Interviewer: The target is a cystatin domain-containing protein, with this sequence: MSNQTAESPVATSLGGWSPYHSLTPNDKKVFEEALKGHLGVKYTPQSVSTQVVAGKNYRFKCTASIPPADVIWEAIVEIYAPLQGLPYITGIIRI

The starting binder is an antibody Fv: VH: EVQLVQSGAEVKKPGESLRISCKGSGYDFTRFYITWVRQMPGKGLEWMGRILPGHSVTNYSPSFQGHVTISADKSISTAYLQWSSLKASDTAMYYCARLDFVLLQSFDYWGQGTLVTVSS VL: DIQMTQSPSSLSASVGDRVTITCRASQSIYIDLNWYQQKPGKAPKLLIYAASILESGVPSRFSGSGSGTDFTLTISSLQPEDFATYYCQQAYDFDIATFGQGTKVEIK

Where do they meet?

Designer: VH covers the target's E33, the loop from K36 to V41, and W73, and reaches Y88 and I89. VL lies along the strand from I89 to R94 and touches I66. Numbering is sequential along each chain, and binder residues are marked VH or VL. All structures and binding effects here are computed predictions, not laboratory measurements.

Interviewer: What happens with VL Y30P/F94I?

Designer: VL Y30 rests against target R94, and VL F94 covers target I89 through I92. Predicted binding is reduced, so the starting design remains the parent, the one that receives the next substitutions. The variant has no reliable pose. Losing aromatic surface along the strand may matter, but this round cannot separate the substitutions.

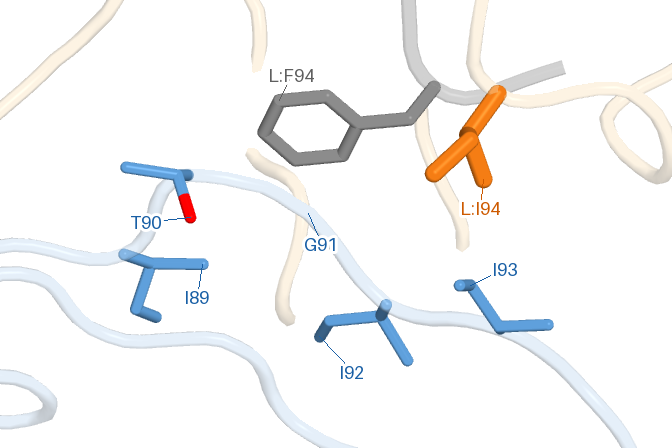
VL F94I beside target I89 to I93, with the old side chain gray, the new one orange and target residues blue. Here and below, any dashes link polar atoms that lie close in one sampled model; the text follows the consensus of the predictions, so the two can differ.

Interviewer: And VH F101P?

Designer: This CDR-H3 phenylalanine touches target H38, I89 and I92. Predicted affinity is higher, and the variant becomes the parent. Proline keeps H38 and I89 but gives up I92, while VH V102 loses target L39. The contacts don't explain the gain; proline may restrain the loop in a useful shape.

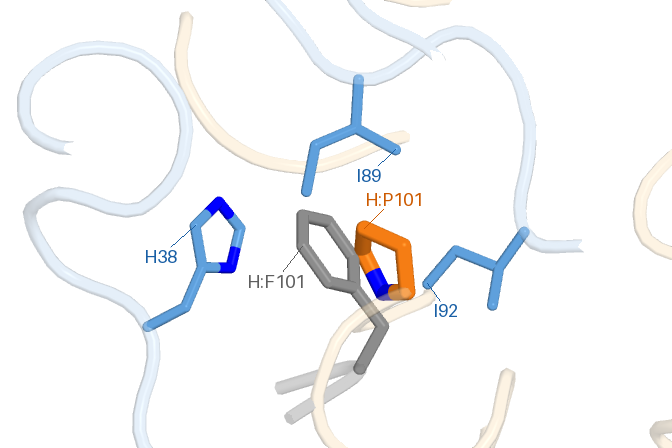
VH F101P with target H38, I89 and I92.

Interviewer: What about VH L104I/VL Y92L?

Designer: VH L104 sits against target V41 and W73, and VL Y92 against target R94. The modelled interface improves, and both are carried forward. The new residues keep the same partners, and VL D32 now packs against R94, its salt-bridge partner. A closer fit is plausible, though neither substitution can be credited alone.

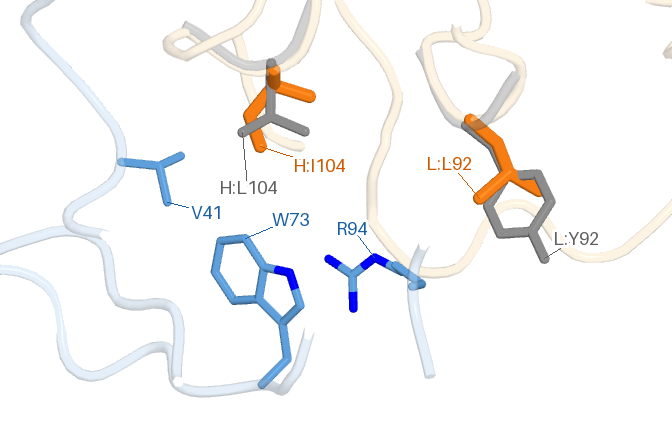
VH L104I/VL Y92L with target V41, W73 and R94.

Interviewer: How does VH Y33R fare?

Designer: In the parent, this CDR-H1 tyrosine hydrogen-bonds to the backbone of target I89. The variant is superior by the score and takes over as parent. Arginine keeps that bond. VH D100 gains packing against target H38, while VH P101 loses target I89 and VH V102 loses target G40. Arginine's flexible reach and multiple donors may suit a backbone carbonyl better.

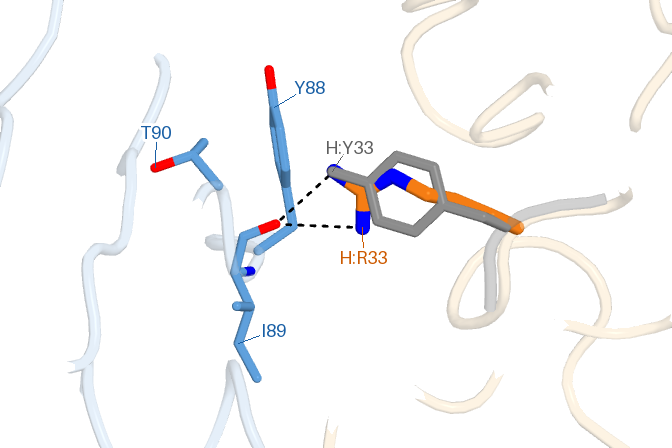
VH Y33R with target Y88, I89 and T90.

Interviewer: What does VH L103M do?

Designer: The leucine only grazes target L39 and G40. Predicted binding is essentially unchanged, so the parent stays. Methionine makes the same faint contacts, suggesting little to choose between two similarly sized hydrophobic chains here.

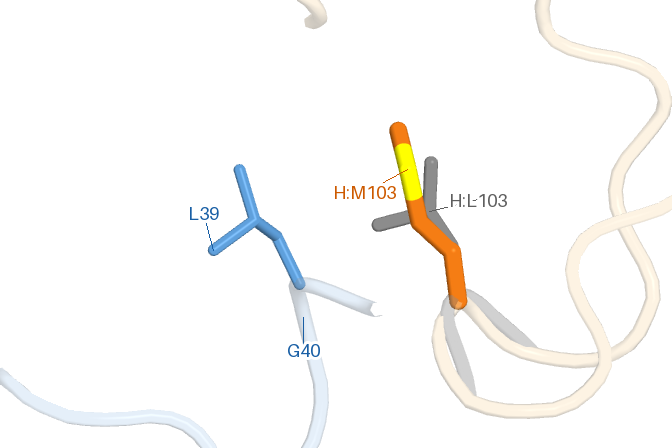
VH L103M with target L39 and G40.

Interviewer: And VH R31K?

Designer: VH R31 forms a salt bridge with target E33 and hydrogen-bonds to its backbone. It also lies against target K36, despite their like charges, and makes a backbone hydrogen bond to target H38. The predicted loss is large, and arginine stays. No dependable pose emerges with lysine. Since the charge is preserved, the shape and hydrogen bonding of the guanidinium group probably matter.

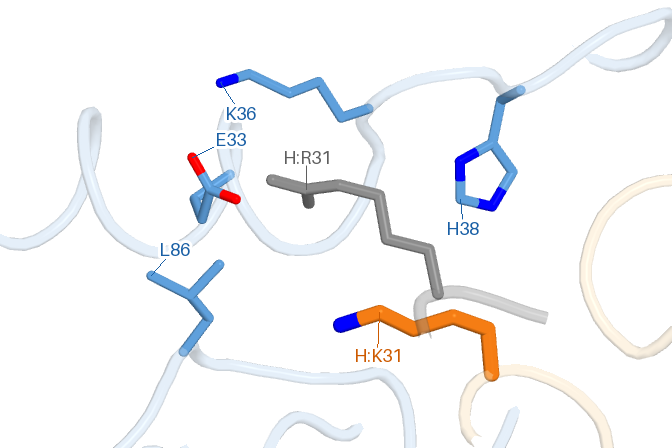
VH R31K with target E33, K36, H38 and L86.

Interviewer: What about VL F94I by itself?

Designer: The CDR-L3 ring spans target I89, T90, G91 and I92. Predicted affinity is much lower, so the substitution is dropped. The variant cannot be placed with confidence. A flat ring likely covers the strand around the glycine in a way that a smaller, branched chain cannot.

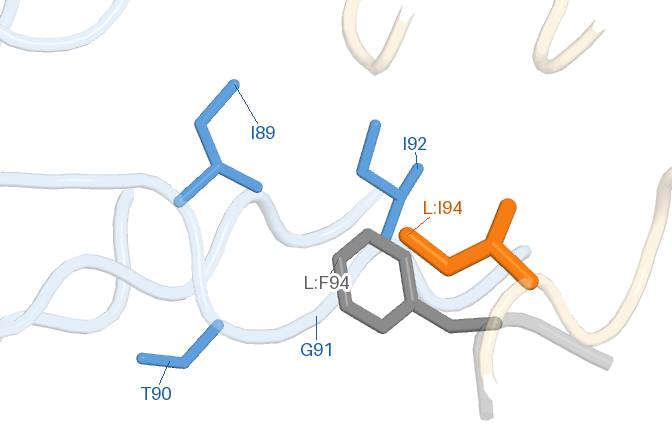
VL F94I, laid onto the parent's pose, with target I89 to I92.

Interviewer: How does VH D100T turn out?

Designer: The aspartate hydrogen-bonds to target H38 and packs against it. The modelled interface deteriorates sharply, and the parent is kept. Threonine hardly reaches H38, while VH V102 loses target Y43 and VH I104 loses target W73. The carboxylate's bond to histidine may help position the rest of CDR-H3.

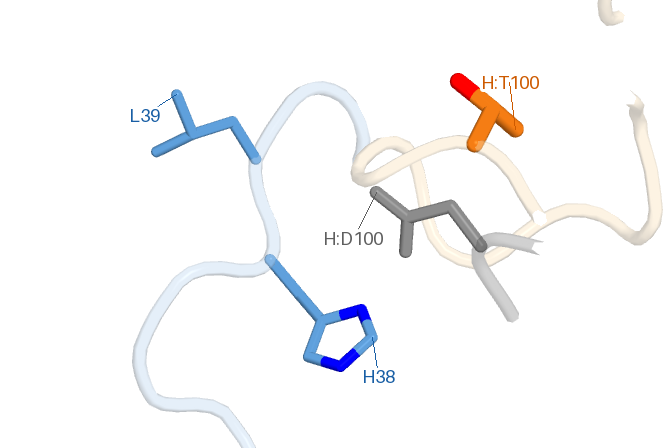
VH D100T with target H38 and L39.

Interviewer: And VH R31Y/VL Y30R?

Designer: VH R31 engages target E33, K36 and H38, and VL Y30 leans on target R94. This pair is far inferior by the score and is set aside. There is no trustworthy pose to inspect. Tyrosine cannot form the E33 salt bridge, and the new arginine could repel R94, so either or both may be responsible.

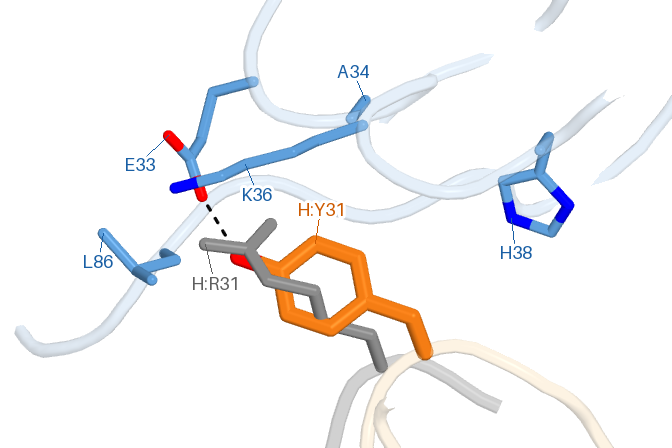
VH R31Y with target E33, K36, H38 and L86.

Interviewer: What happens with the reversion VH P101F?

Designer: The proline now touches only target H38. Predicted binding is greatly reduced, so proline remains. Phenylalanine contacts target I89 instead of H38, and VH V102 gains packing against target V41 but loses Y43. This again fits proline shaping the loop. The effect exceeds the earlier gain, perhaps because intervening substitutions depend on that shape.

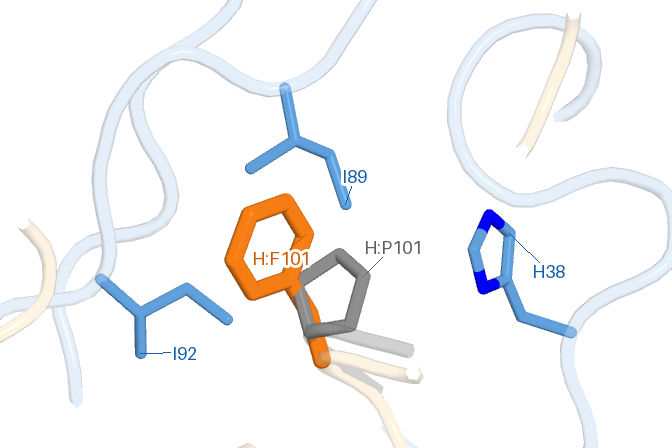
VH P101F with target H38, I89 and I92.

Interviewer: What about VH H55S/D100H?

Designer: VH H55, in CDR-H2, hydrogen-bonds to the backbone of target L86 and rests on Y88, while VH D100 holds target H38. There is a large predicted loss, and neither is kept. The pose is too uncertain to assign contacts. Serine may be too short, and histidine lacks the carboxylate, but their separate effects are unknown.

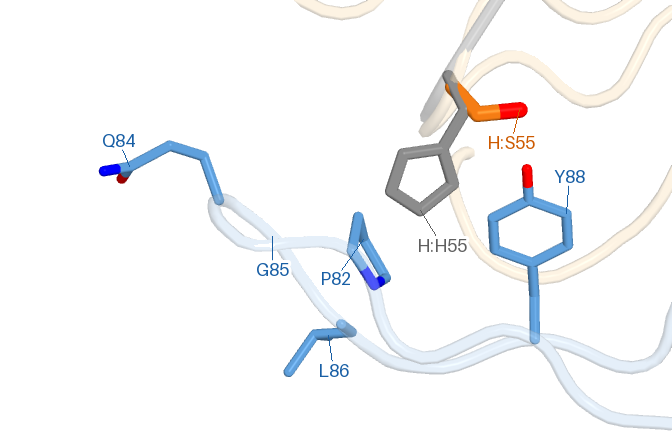
VH H55S, laid onto the parent's pose, with target P82, G85, L86 and Y88.

Interviewer: And VL Y49W/A91G?

Designer: VL Y49, a framework residue, just brushes target I66, and VL A91 has no consistent target contact. Predicted binding is improved, making this the parent. Tryptophan packs against target G40 and I66, while the glycine makes no steady contact. VH V102 regains target G40, and VH I104 loses target W73. The larger ring plausibly fills a gap, though glycine could help indirectly.

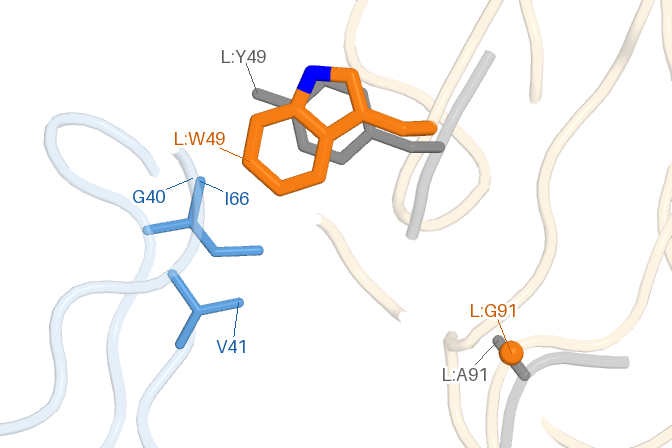
VL Y49W/A91G with target G40, V41 and I66.

Interviewer: How does VL D32N/W49D fare?

Designer: VL D32 makes the salt bridge to target R94, and VL W49 covers target G40 and I66. Predicted affinity is far lower, so the parent stands. Asparagine only skims target I92, I93 and R94, and the new aspartate finds no steady partner. VL L92, VL F94 and VH V102 lose target R94, I92 and G40, respectively. Removing a charge pair and a large ring together probably loosens the interface.

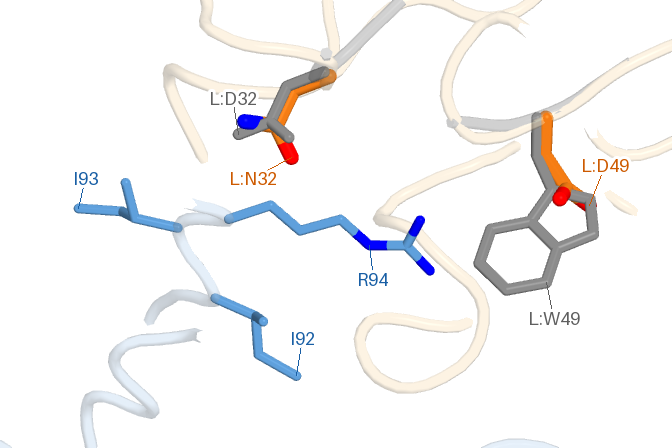
VL D32N/W49D, with the parent laid onto the new pose, beside target I92, I93 and R94.

Interviewer: What does VH F32L/D100R do?

Designer: VH F32 lies against target G37 and H38, and VH D100 bonds to that same histidine. The modelled interface deteriorates greatly, and the pair is discarded. Leucine retains only H38, and arginine has no stable contact. Backbone hydrogen bonds also vanish between VH R31 and target H38, and between VH V102 and target V41. A long, positive chain likely fits poorly where aspartate sits, though leucine may contribute.

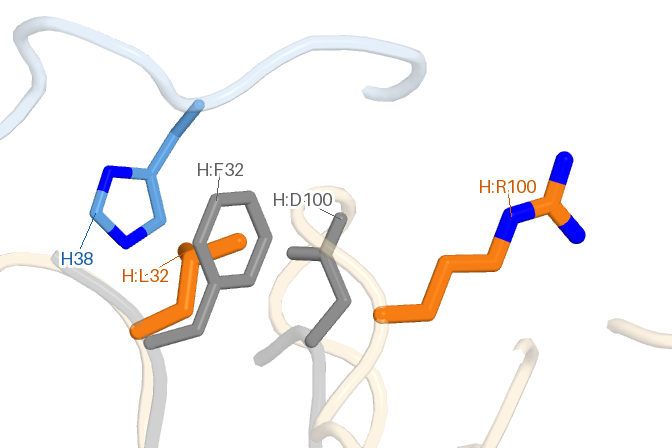
VH F32L/D100R, with the parent laid onto the new pose, beside target H38.

Interviewer: And VH L103F/VL W49Y?

Designer: VH L103 lightly touches target L39 and G40, and VL W49 sits on target G40 and I66. The variant is inferior by the score, leaving the parent in place. Phenylalanine packs against G40 and VH I104 recovers target W73, but tyrosine scarcely reaches I66 and VH V102 loses G40. That fits a preference for tryptophan at VL 49, without isolating it.

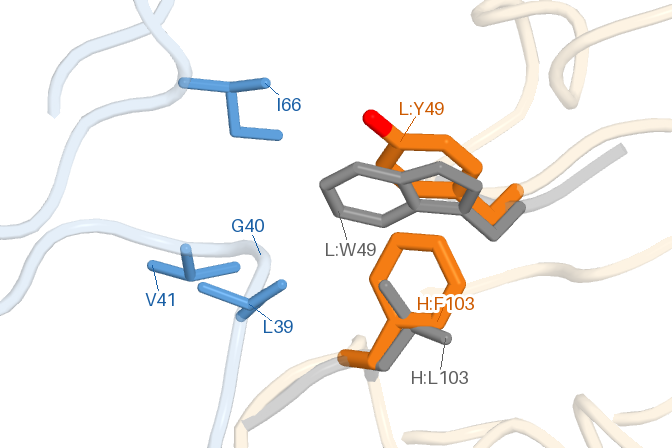
VH L103F/VL W49Y with target L39, G40, V41 and I66.

Interviewer: Which design is best overall?

Designer: The one carrying VH Y33R/F101P/L104I and VL Y49W/A91G/Y92L. Its predicted binding is greatly improved over the start, and its interface is modelled with confidence. Its sequence is: VH: EVQLVQSGAEVKKPGESLRISCKGSGYDFTRFRITWVRQMPGKGLEWMGRILPGHSVTNYSPSFQGHVTISADKSISTAYLQWSSLKASDTAMYYCARLDPVLIQSFDYWGQGTLVTVSS VL: DIQMTQSPSSLSASVGDRVTITCRASQSIYIDLNWYQQKPGKAPKLLIWAASILESGVPSRFSGSGSGTDFTLTISSLQPEDFATYYCQQGLDFDIATFGQGTKVEIK

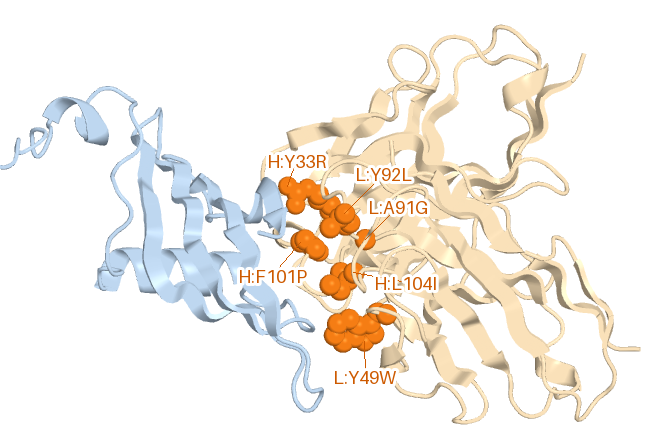
The whole final complex, with the target pale blue, the binder pale orange and side chains that differ from the start as orange spheres.

Interviewer: What does this target want from a binder?

Designer: Around target E33 and H38, the predictions favor arginine at VH 31 for a salt bridge and hydrogen bonding, aspartate at VH 100 for the histidine, and proline at VH 101. Along the target strand from I89 to I92, they favor arginine at VH 33 to bond to the backbone and phenylalanine at VL 94 to cover it. Single substitutions support each of these.

With less certainty, because the evidence comes from pairs, they favor VL D32, Y30 and L92 around target R94, VL W49 over target G40 and I66 together with VL G91, and VH F32, H55 and I104 against target H38, Y88 and V41, respectively. VH 103 accepts leucine or methionine.

The predictions argue against shrinking the ring at VL 94, restoring phenylalanine at VH 101, or replacing the charged residues that hold the target. Even lysine for arginine at VH 31 brings a large predicted loss, so matching the charge alone appears insufficient.